Changing a nanobody against a ubiquitin-like protein

The target was a ubiquitin-like domain-containing protein from Bacteroidota.

Target sequence, possibly a single domain of that protein: MKKEKITIKVLIENDRIYVDDYNANQKVQVIVNKTLANLNITAEGRELRHEDGEPITDFSKTIEEANIQDGECLRFVKKSTKPDRDKGFA

Starting nanobody, numbered sequentially rather than by an antibody scheme: DVQLVESGGGVVQPGGSLRLSCVASGYDGIPFFMGWYRQAPGKEREKVAHITRYGGTRYADSAKGRFTISRDESKNTVYLQMNSLRPEDTAAYYCRAEAGHFGDIYWGQGTLVTVSS

Everything said here about structures and binding comes from computational predictions, not from measurements.

The starting nanobody served as the first reference. The change F32->M replaced a CDR1 ring that lay against target T7, V19, D20 and D21. The predicted effect was strongly negative. The variant could not be placed reliably on the target, which suggests that flexible methionine was a poor substitute for a broad, flat ring across these strand residues.

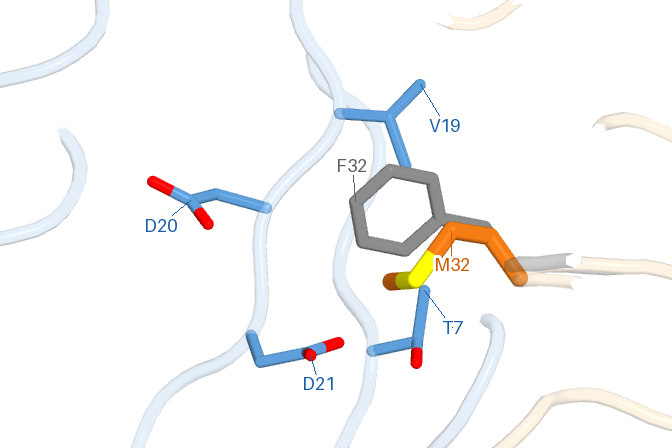
F32->M overlaid on the reference pose, with the old side chain in gray, the new one in orange and target T7, V19, D20 and D21 in blue. These views use one predicted model apiece and draw its polar contacts as dashes; the text follows the consensus of the predictions, so the two can differ.

In CDR2, G55->Y put a large side chain on a glycine that only grazed target D70. The modelled interface deteriorated sharply, and no dependable binding arrangement emerged. The loop may have lacked room for tyrosine, or needed a backbone shape that glycine adopts more easily.

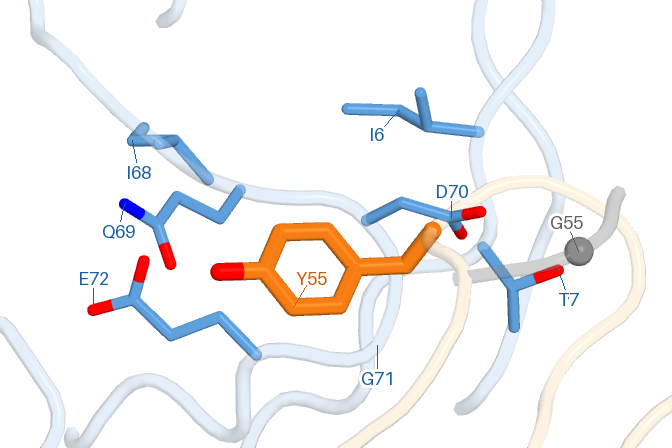
G55->Y overlaid on the reference pose, near target I6, T7 and I68 to E72.

The change F33->S removed a CDR1 ring that rested on target T7, K9 and G71. Its predicted effect was negative. The nanobody shifted, with S33 touching target D52 and hydrogen-bonding to its backbone. Binder R58 gained packing against target E51, binder R96 a salt bridge to target E54, and binder E98 a hydrogen bond to the backbone of target G53. These largely polar contacts apparently did not make up for the ring.

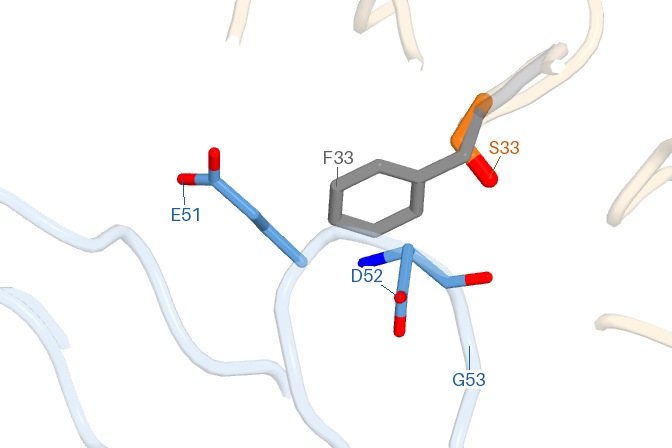
F33->S with target E51, D52 and G53, the reference binder overlaid on the variant's pose.

In CDR3, A99->V enlarged a residue that had no lasting contact with the target. The modelled interface improved, and this variant became the reference. Valine made no lasting contact either, so the contacts do not explain the gain. Its branched side chain may have steadied the loop.

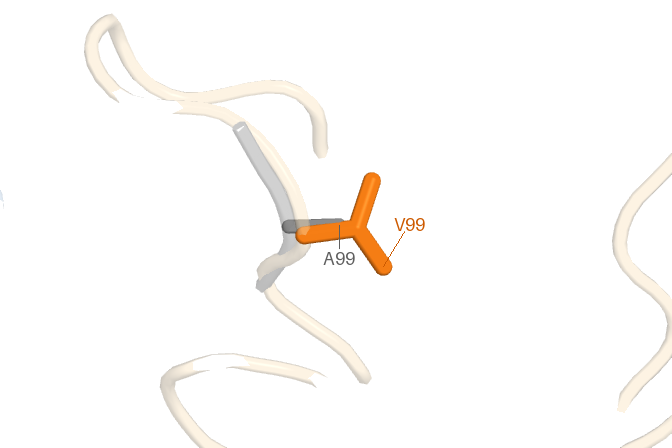
A99->V, with no target residue near enough to be drawn.

The next variant combined Y54->K and E98->A. Binder Y54, in CDR2, lay against target K5, I6 and D21 and hydrogen-bonded to D21, while binder E98, in CDR3, formed a salt bridge with target K9. Together the changes had a strongly negative predicted effect. K54 still reached target K5 and D21 but lost the I6 contact and the hydrogen bond, and A98 made no persistent contact. Trading a ring for a positive charge beside target K5 could have been costly, although neither change was tested alone.

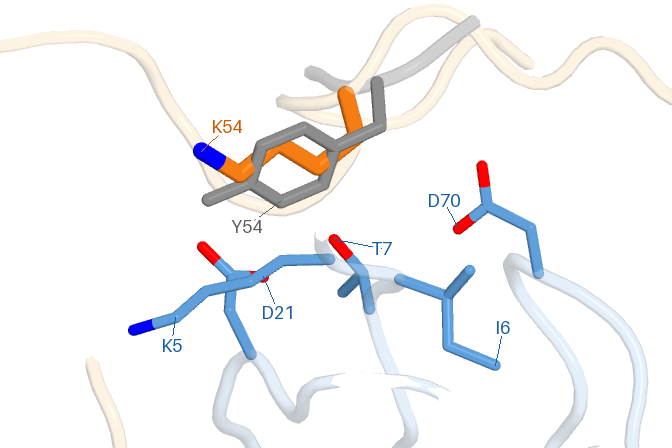
Y54->K with target K5, I6, T7, D21 and D70.

The change R53->Q neutralized a CDR2 arginine that leaned on target D21 and formed a salt bridge with it. The modelled interface deteriorated greatly. The nanobody took up a different pose, in which Q53 only brushed target L11. The charge pair had probably helped to fix its orientation.

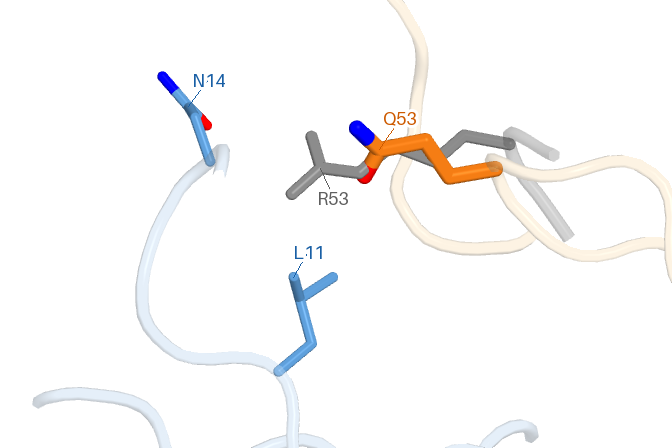
R53->Q with target L11 and N14, the reference binder overlaid on the variant's pose.

At the same position, R53->Y offered an aromatic ring in place of the salt bridge to target D21. The predicted effect was strongly negative. The nanobody again sat differently, this time with Y53 hydrogen-bonded to target D15. Neither an amide nor a ring had preserved the pose, pointing to a need for arginine's charge or reach.

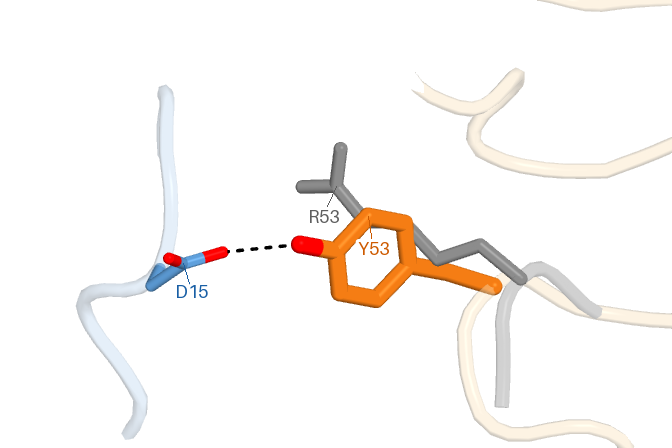
R53->Y with target D15, the reference binder overlaid on the variant's pose.

With Y54->W, a larger ring replaced the tyrosine that contacted target K5, I6 and D21. The modelled interface was essentially unchanged in quality, and the reference kept Y54. Tryptophan retained those contacts, including the hydrogen bond to D21, and also reached target T7. The site seemed to accept another aromatic hydrogen-bond donor without rewarding the extra surface.

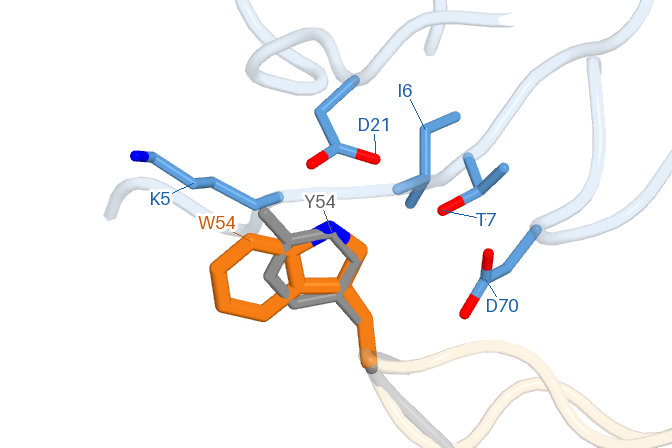
Y54->W with target K5, I6, T7, D21 and D70.

The pair F32->W and Y54->L enlarged the ring lying over target T7, V19, D20 and D21, and replaced the one beside target K5, I6 and D21 with an aliphatic side chain. A large deterioration of the modelled interface followed, leaving no trustworthy pose. Tryptophan may have crowded its site, and leucine could not supply tyrosine's hydrogen bond, but their effects could not be separated.

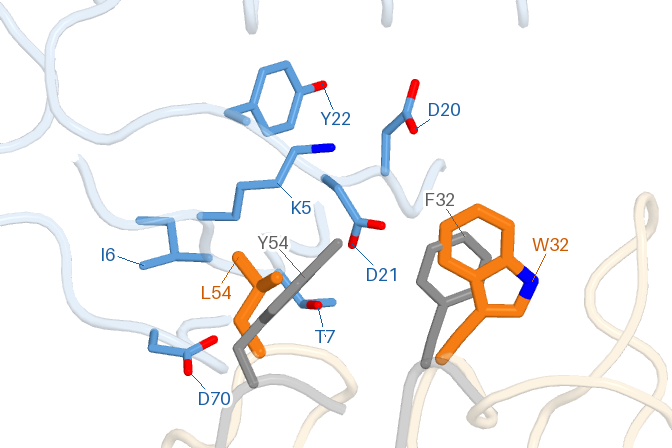
F32->W and Y54->L overlaid on the reference pose, with target K5 to T7, D20 to Y22 and D70.

Another variant carried T52->Y and R53->L in CDR2. Binder T52 touched target T7 and D70 and hydrogen-bonded to D70, while binder R53 paired with target D21. The predicted effect was heavily negative, and the nanobody's placement became uncertain. Loss of the salt bridge would fit the other R53 variants, though bulk at position 52 may also have contributed.

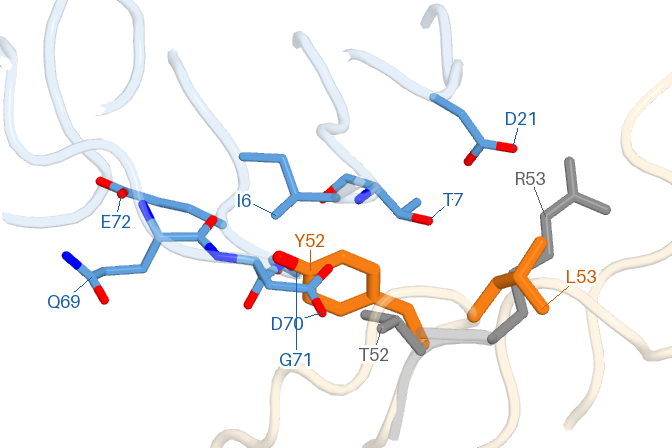
T52->Y and R53->L overlaid on the reference pose, with target I6, T7, D21 and Q69 to E72.

Next, Y54->V shortened the side chain facing target K5, I6 and D21, while G103->F added a ring to a CDR3 glycine that skimmed target I17. The modelled interface deteriorated markedly. V54 kept the same neighbors without the hydrogen bond, and F103 settled against target K9, I17 and V19. However, the pose shifted, and binder F33 lost its contacts with target T7, K9 and G71. The new packing seemed to come at the expense of the old, although either change could have caused the shift.

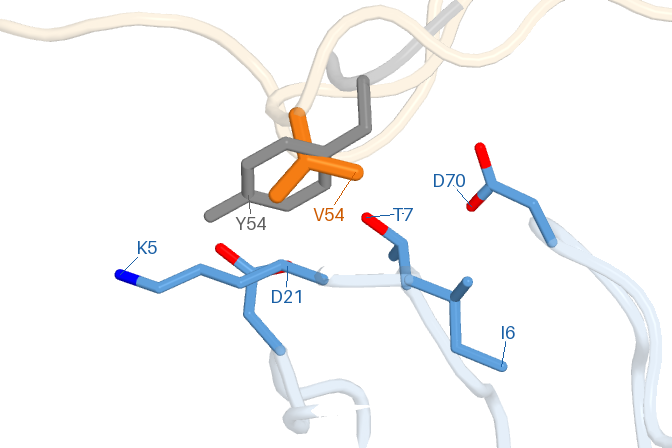
Y54->V with target K5, I6, T7, D21 and D70.

The change G100->R placed a long, charged side chain on a CDR3 glycine in faint contact with target V19. Its predicted effect was strongly negative. The nanobody adopted another pose, and the arginine found no stable partner on the target. It may have disturbed the loop next to binder H101, which in the reference made a backbone-to-backbone hydrogen bond with target V19.

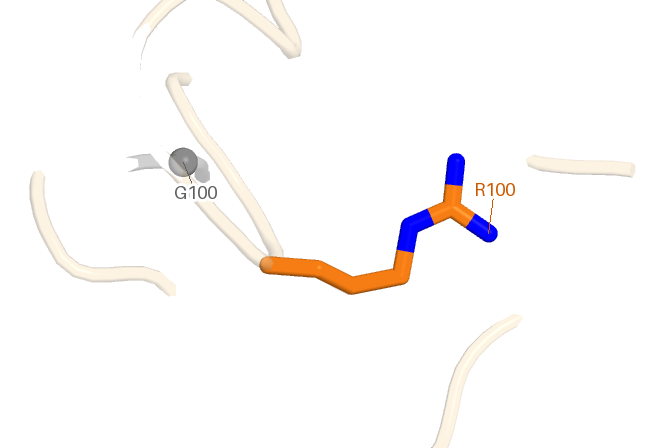
G100->R, with the reference binder overlaid on the variant's pose and no target residue near enough to be drawn.

With E98->I, a branched hydrophobic residue replaced the glutamate that formed a salt bridge with target K9. The predicted effect was positive, and the change joined V99 in the reference. Isoleucine made only light contact with target K9 and V19, so new contacts hardly explain the gain. A salt bridge can yield little once the cost of removing water from its charges is paid, which may have been the case here. The result also suggests that losing this bridge was not the main problem in the variant with Y54->K and E98->A.

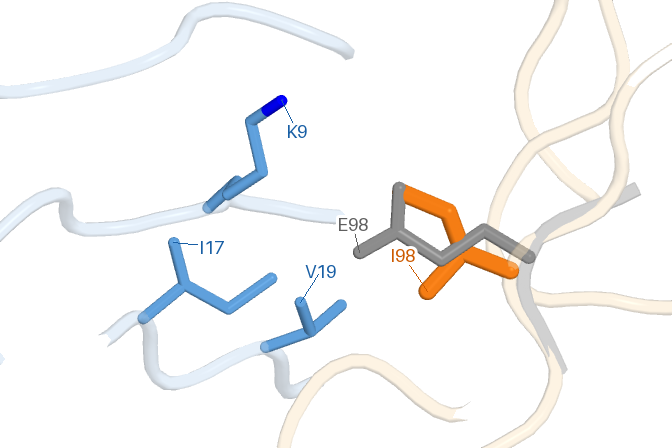
E98->I with target K9, I17 and V19.

The change R58->K kept the charge of a CDR2 residue that formed a salt bridge with target E51 and lay along target G71, E72 and F89. The predicted effect was about neutral, so R58 stayed. Lysine preserved the salt bridge but not the packing. Binder H50 lost its hydrogen bond to the backbone of target G71, while binder K47 was no longer close to the like charge of target K9. Either the salt bridge mattered most, or the losses and the relief from repulsion roughly cancelled.

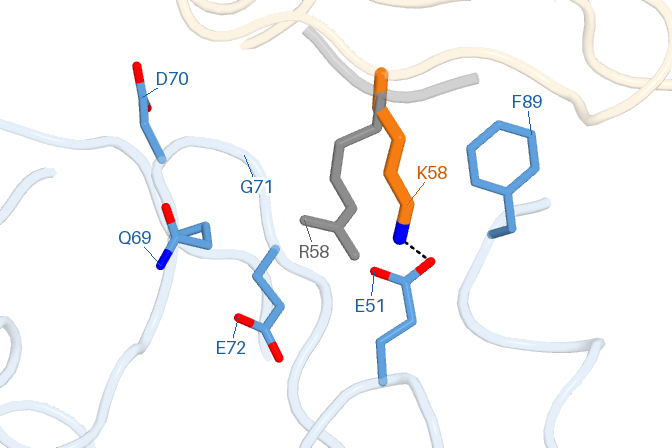
R58->K with target E51, Q69 to E72 and F89.

The changes T52->S and F102->L came together. Binder T52 touched target T7 and hydrogen-bonded to target D70, while binder F102, in CDR3, rested against target Y18, N38 and L39. The modelled interface improved, and both changes entered the reference. S52 kept the hydrogen bond, L102 contacted only target N38, and binder F33 gained contact with target I8. Smaller side chains may have let F33 settle more closely, but neither change could be credited alone.

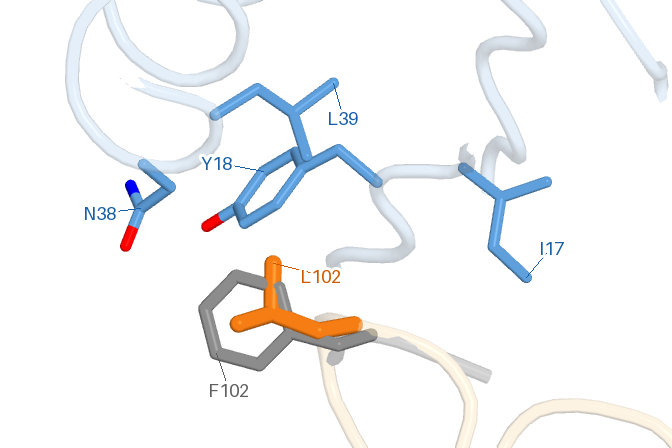
F102->L with target I17, Y18, N38 and L39.

A further variant paired S52->N, at the hydrogen bond to target D70, with Y54->S, at the ring beside target K5, I6 and D21. The predicted effect was strongly negative. N52 touched and still hydrogen-bonded to target D70, but S54 scarcely reached target K5 and D21. The pose shifted: binder H50 exchanged its hydrogen bond to target G71 for one to D70, binder R58 gained contacts with target Q69 and D70, and binder F33 lost target I8 and V19. Removing the ring was a plausible cause, though the asparagine may have shared the blame.

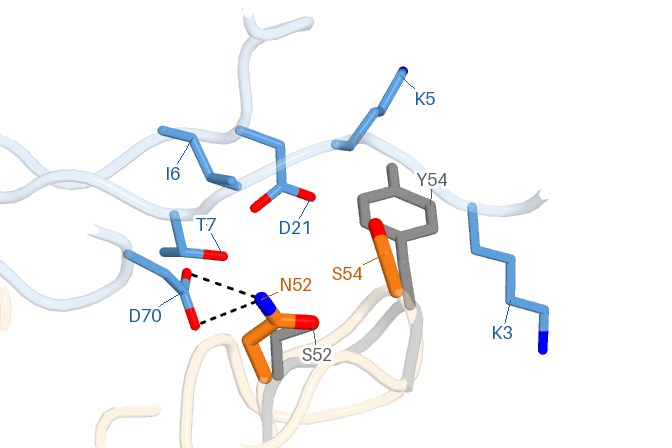
S52->N and Y54->S with target K3, K5 to T7, D21 and D70, the reference binder overlaid on the variant's pose.

In CDR2, G56->Y replaced a glycine whose backbone hydrogen-bonded to target D70. The modelled interface deteriorated severely. Tyrosine lay against D70 without that bond. Binder K47 gained contact with target F89, but binder F33 lost target I8 and V19, and binder H50 lost its bond to target G71. The added bulk probably kept the loop from seating closely.

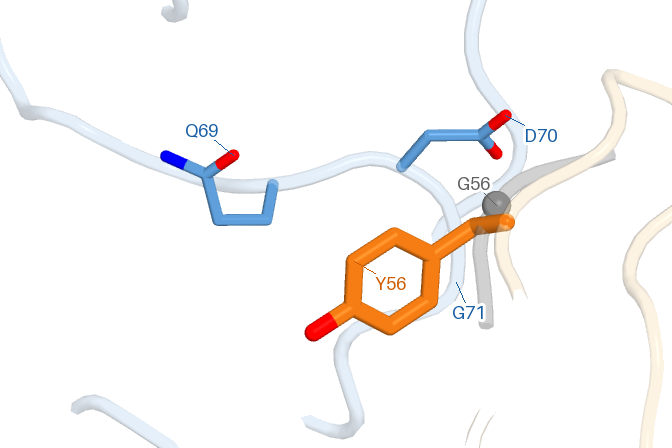
G56->Y with target Q69, D70 and G71.

The best design overall carried T52->S, E98->I, A99->V and F102->L. Its modelled interface was greatly improved over that of the starting nanobody and was predicted with confidence.

Final sequence: DVQLVESGGGVVQPGGSLRLSCVASGYDGIPFFMGWYRQAPGKEREKVAHISRYGGTRYADSAKGRFTISRDESKNTVYLQMNSLRPEDTAAYYCRAIVGHLGDIYWGQGTLVTVSS

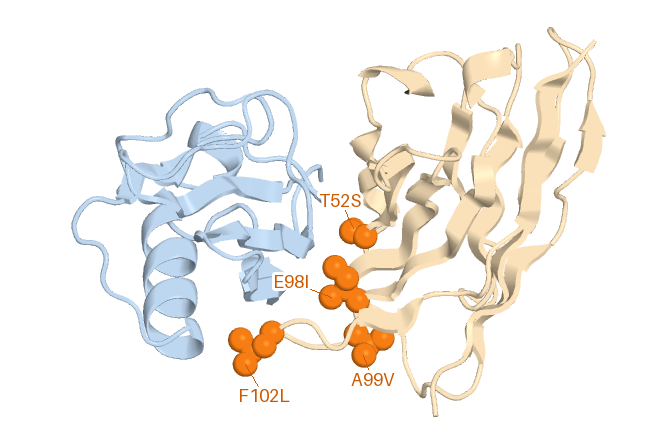
The final complex, with the target in pale blue, the nanobody in pale orange and the side chains that differ from the start as orange spheres.

The predictions favored a binder that laid aromatic rings across the target's strands: F32 over target T7 and V19 to D21, and F33 over target T7 to K9, V19 and G71. Target D21 was best served by arginine at binder position 53 and by an aromatic hydrogen-bond donor, tyrosine or tryptophan, at 54, although non-aromatic residues at 54 were tried only alongside other changes. Around this core, the favored design had a small hydroxyl side chain at 52 for target D70 and a positive charge at 58 for target E51. Binder H101, which was never varied, paired with the backbone of target V19.

In CDR3, the predictions preferred branched hydrophobic residues at 98 and 99, despite little direct contact, and accepted leucine at 102 together with serine at 52. They disfavored large side chains in place of binder G55, G56 or G100, removal of the rings at 32 and 33, and loss of the arginine facing target D21.